Mutations in a minibinder against a TIGR02646 family protein

The binder covers a surface made largely of loops, including the N-terminal segment, on a TIGR02646 family protein from Pelodictyon phaeoclathratiforme. All structures and effects on binding described here come from computational prediction, and none is a laboratory measurement.

Target sequence: MIPITKTTEPQSLQHYRLQQGAVFDGQNFTPVKQDIRVQLVAEQGYLCAYCMGRIEPDDRNMKVEHWHSRKKYPEQQLNYANLLGCCCGNEGFPDALAHCDTKKRDDDLLFNPAEPGHHSRLKIRYEFNGTIKSDDALFDCQLNEILNLQ

Starting design, 94 residues: MLSFKEFVELVKKTLGLTKEIFEPENVEFYKAKKGDKLYEVYVGLINGLLVFIVHKIDENGKPKIVAYWYKDEDDENVEKESKEKVEEVKKKFF

Each variant is compared with the working design, the best one up to that point. Mutations are always in the binder.

1. I53→R changes a fourth-strand residue that rests against target L47 and M52. It yields a predicted improvement in binding and is carried forward. Arginine gives up that nonpolar contact and hydrogen-bonds to the backbone of target M52. Nearby, binder K62 gains a hydrogen bond to target N148, and binder P63 meets target C51 and H99. A long donor side chain probably suits this site because it can reach an available backbone carbonyl.

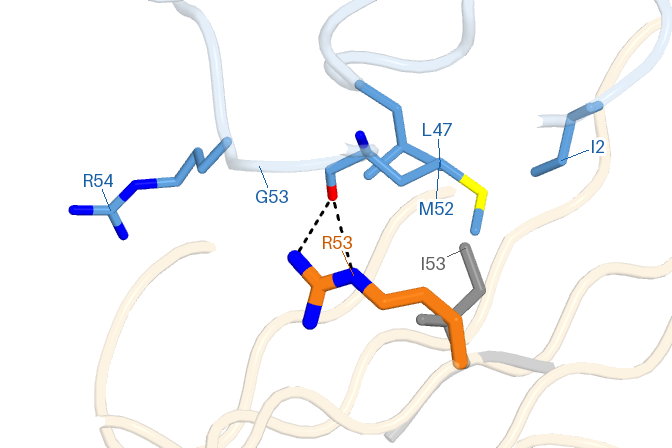
I53→R beside target L47, M52, G53 and R54, with the old side chain gray, the new one orange and target residues blue. Here and below, any dashes link polar atoms that lie close in one sampled model; the text counts only contacts that most of the models share.

2. K64→R alters a fifth-strand lysine that only grazes target N129 and G130. The predicted effect on binding is neutral, and the working design stands. Arginine just brushes target G130, so the exchange keeps the positive charge without finding a new partner.

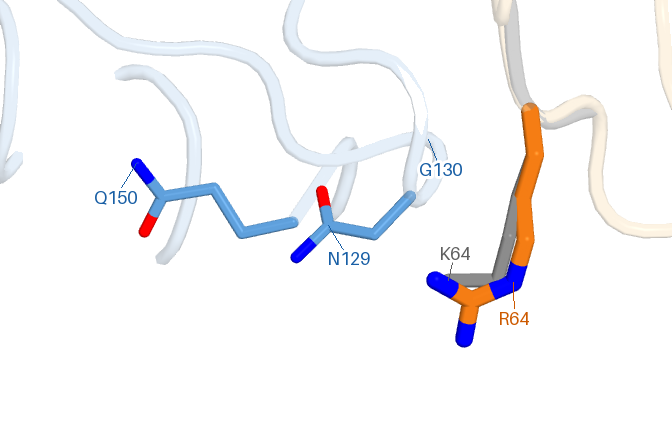
K64→R with target N129, G130 and Q150.

3. K92→I replaces a second-helix lysine lying against target F128. Predicted binding remains comparable, and lysine stays. Isoleucine touches the same ring, suggesting that the hydrocarbon stem of lysine already supplies the nonpolar surface needed.

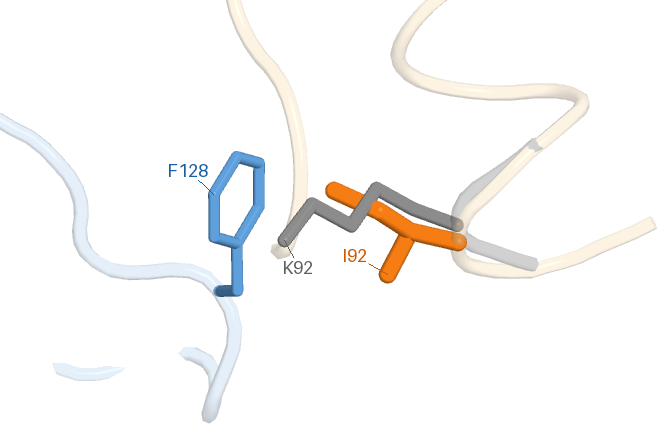
K92→I with target F128.

4. Y42→L changes a third-strand tyrosine that hydrogen-bonds to the backbone of target G45 and contacts both G45 and L47. The computed effect on binding is unfavorable, and the mutation is dropped. Leucine reaches only target L47. Being shorter and lacking a hydroxyl, it cannot replace the backbone bond, and new contacts elsewhere apparently do not compensate.

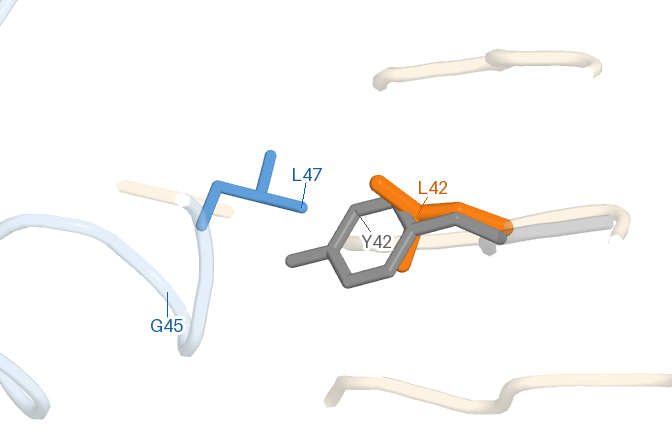
Y42→L with target G45 and L47.

5. R53→M exchanges the arginine bonded to the backbone of target M52. With methionine in place, the target is predicted to be engaged less well, so arginine stays. Methionine rests against target L47 and M52, as isoleucine did, and the bond from binder K62 to target N148 disappears. Both nonpolar residues trail arginine, which points to hydrogen bonding, more than length alone, as its advantage.

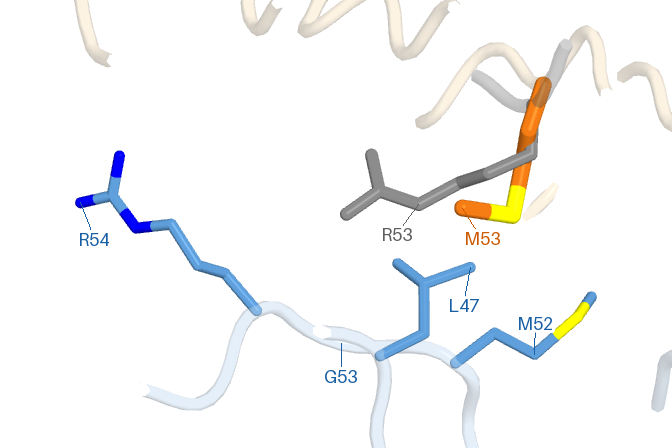
R53→M with target L47, M52, G53 and R54.

6. V27→L enlarges a second-strand residue in contact with target G45 and Y46. Predicted affinity is diminished, and valine is kept. Leucine touches the same residues, while binder F22 loses target E56. The contacts do not clearly explain the result, though a compact, β-branched residue may fit this strand position better.

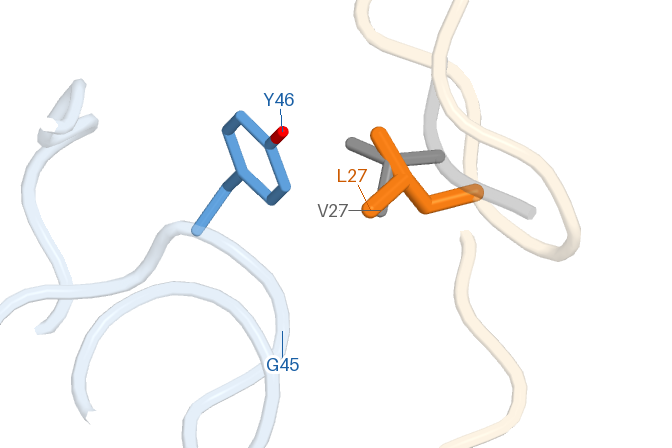
V27→L with target G45 and Y46.

7. F22→L replaces a first-strand ring that lies across target Y46, R54 and E56. It brings a predicted decline in binding and is set aside. Leucine makes no lasting target contact, and a new salt bridge from binder E23 to target R54 does not make up the difference. A flat ring probably fits against the target's tyrosine and arginine better than a branched aliphatic group.

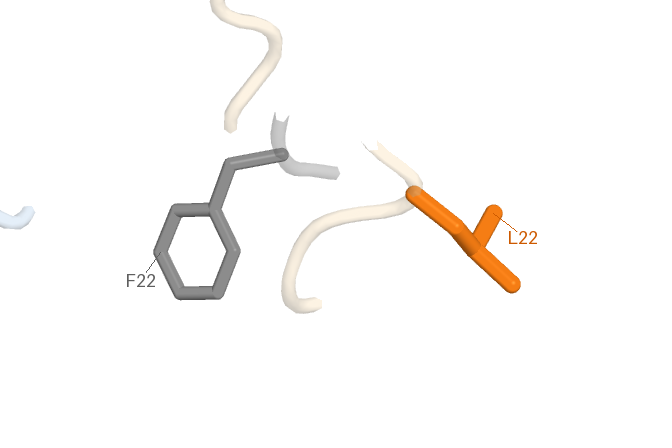
F22→L with the old binder laid onto the new pose, where no target residue is close enough to be drawn.

8. F29→Q changes a second-strand phenylalanine that meets target Y46, L47 and R54. The predicted effect on binding is negative, so phenylalanine remains. Glutamine only skims target R54, and binder V27 loses target G45 and Y46. The ring likely organizes a nonpolar cluster that a flexible, polar side chain cannot maintain.

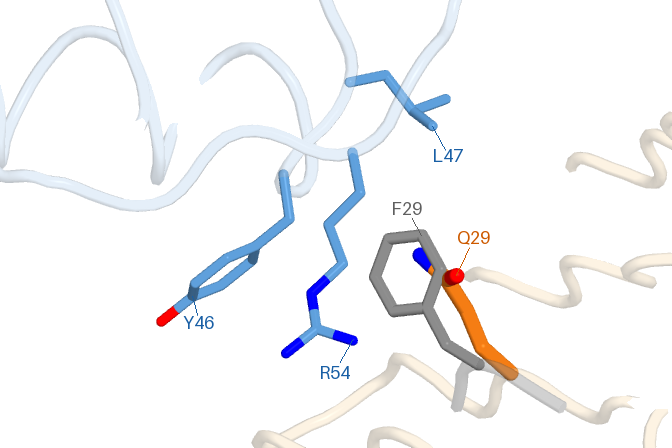
F29→Q with target Y46, L47 and R54.

9. I65→L substitutes an isomer for the fifth-strand residue touching target M52 and Y126. Modelled binding deteriorates, and isoleucine is retained. Leucine keeps both partners, but binder K62, P63 and V66 lose target N148, C51 and F128, respectively. The different branching may shift this stretch of the binder against the target.

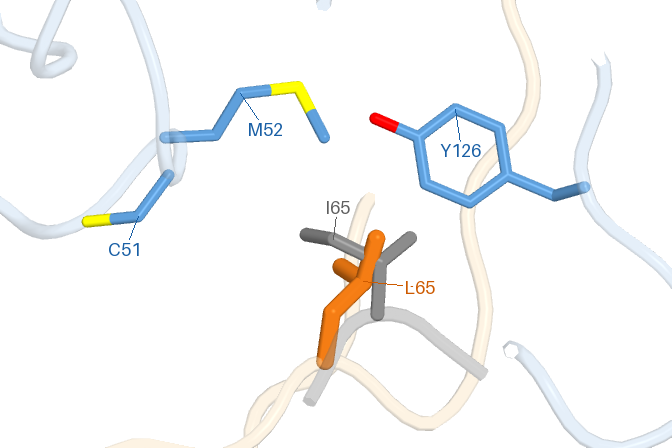
I65→L with target C51, M52 and Y126.

10. I46→F enlarges a third-strand residue next to target G45. The computed effect on binding is null, and the mutation is not adopted. Phenylalanine reaches target I2 and Q44 as well, while binder V27 loses target G45. The site seems to have room for a ring without rewarding it.

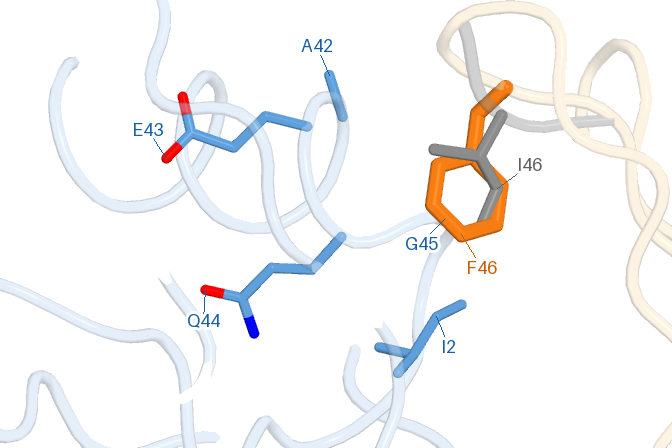
I46→F with target I2, E43, Q44 and G45.

11. V66→Y changes a fifth-strand valine that contacts target F128. With tyrosine in place, the target is predicted to be engaged better, and this variant becomes the working design. The ring lies against target N129 and G130 instead, while binder L49 gains target P3 and binder H55 gains target G53. Glycine leaves the backbone exposed, which plausibly suits a broad, flat side chain.

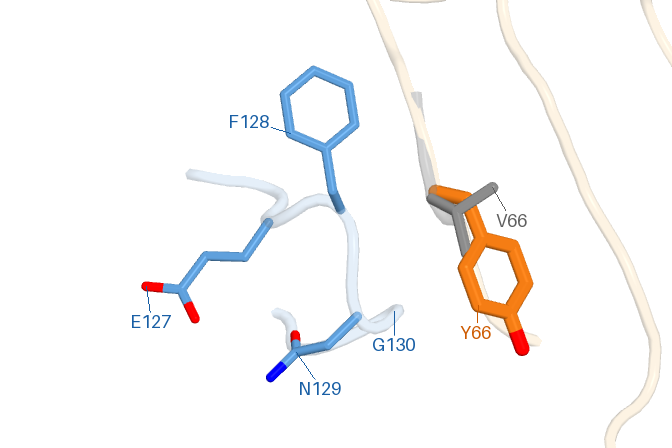
V66→Y with target E127, F128, N129 and G130.

12. P24→A replaces a first-strand proline beside target Y46. Predicted affinity improves, and the mutation is carried forward. Alanine keeps the same contact, and binder E40 forms a salt bridge with target R54. Removing proline's backbone constraint may let the sheet settle more comfortably, although the contacts do not establish the cause.

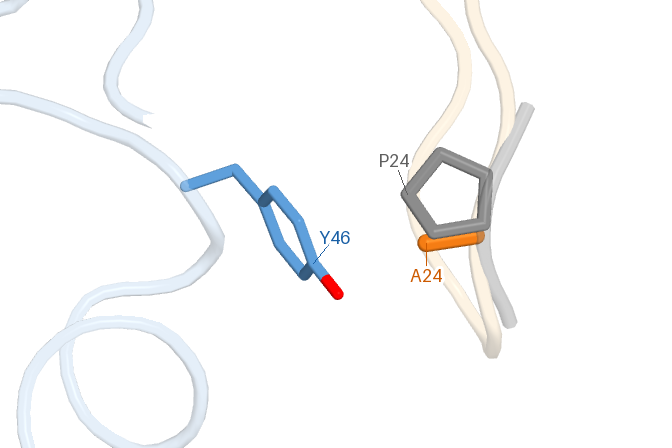
P24→A with target Y46.

13. H55→F alters a fourth-strand histidine resting on target G53. It produces no predicted shift in binding, so histidine stays. Phenylalanine adds contact with target M52, but either ring appears to cover this stretch adequately.

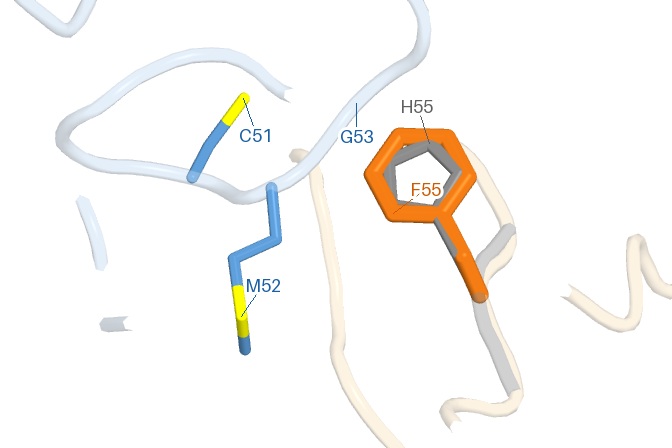
H55→F with target C51, M52 and G53.

14. F22→H puts a smaller, more polar ring in place of the one spanning target Y46, R54 and E56. The predicted effect on binding is neutral, and the working design is unchanged. Histidine keeps only target R54, and the salt bridge from binder E40 to that residue is lost. Given the leucine result, a ring against the arginine may be what counts, and the salt bridge looks dispensable.

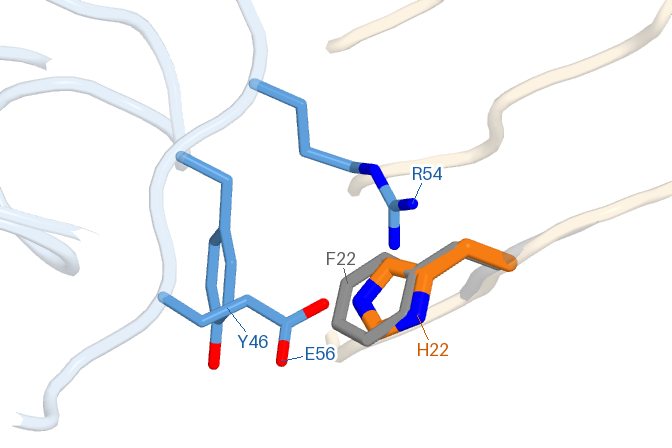
F22→H with target Y46, R54 and E56.

15. F22→Y adds a hydroxyl to the same ring, which meets target Y46, R54 and E56. Predicted binding remains comparable, and phenylalanine is kept. Tyrosine preserves these contacts and gains no hydrogen bond, again consistent with the ring being the useful feature.

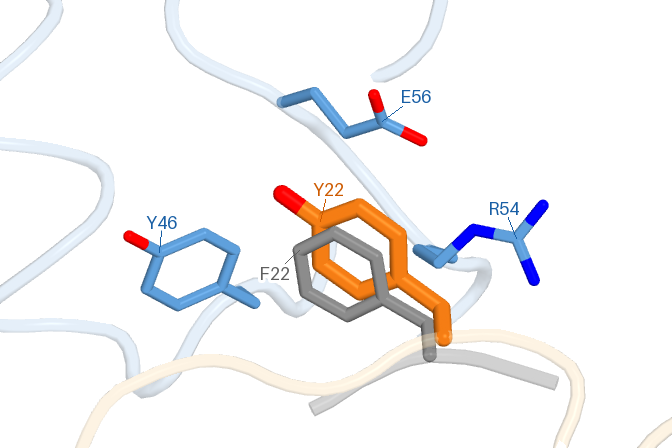
F22→Y with target Y46, R54 and E56.

16. K64→D reverses the charge of the lysine, which now lies against target G130. The computed effect on binding is unfavorable, and the mutation is discarded. Aspartate still touches target G130. Binder N60 and K62 find new partners, but binder N47 and L49 lose target T5 and P3. Since arginine was tolerated, this position may prefer length or positive charge, though no salt bridge confirms it.

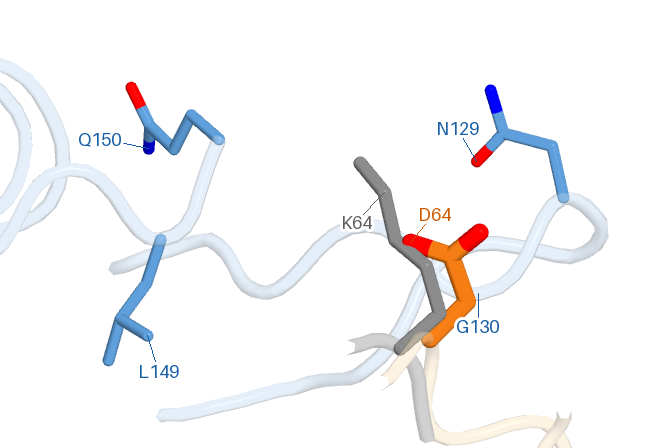
K64→D with target N129, G130, L149 and Q150.

The best design combines I53→R, V66→Y and P24→A. Its predicted binding is far better than that of the starting design, and its interface is modelled with confidence.

Final design: MLSFKEFVELVKKTLGLTKEIFEAENVEFYKAKKGDKLYEVYVGLINGLLVFRVHKIDENGKPKIYAYWYKDEDDENVEKESKEKVEEVKKKFF

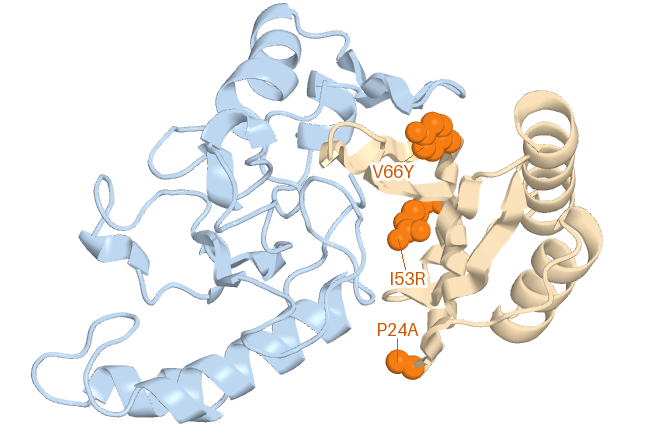
The final complex, with the target pale blue, the binder pale orange and the side chains that differ from the start as orange spheres.

Against the target loop from G45 to E56, the predictions favor aromatic cover combined with hydrogen bonds to the backbone. That means a ring at binder position 22, phenylalanine at 29, tyrosine at 42 to bond to target G45, and arginine at 53 to bond to target M52. Compact valine at 27 and alanine at 24 suit the contact with target Y46.

Against target Y126 to G130, they favor isoleucine at binder position 65, tyrosine at 66 and a long basic residue at 64. Binder Y68 and Y70 also cover the target's N-terminal segment, and binder F93 meets target F128, but these positions were not varied.

The predictions argue against leucine at binder positions 22, 27, 42 and 65, glutamine at 29, isoleucine or methionine at 53, and aspartate at 64. The more hydrophobic residues tried at 46, 55 and 92 bring no expected gain.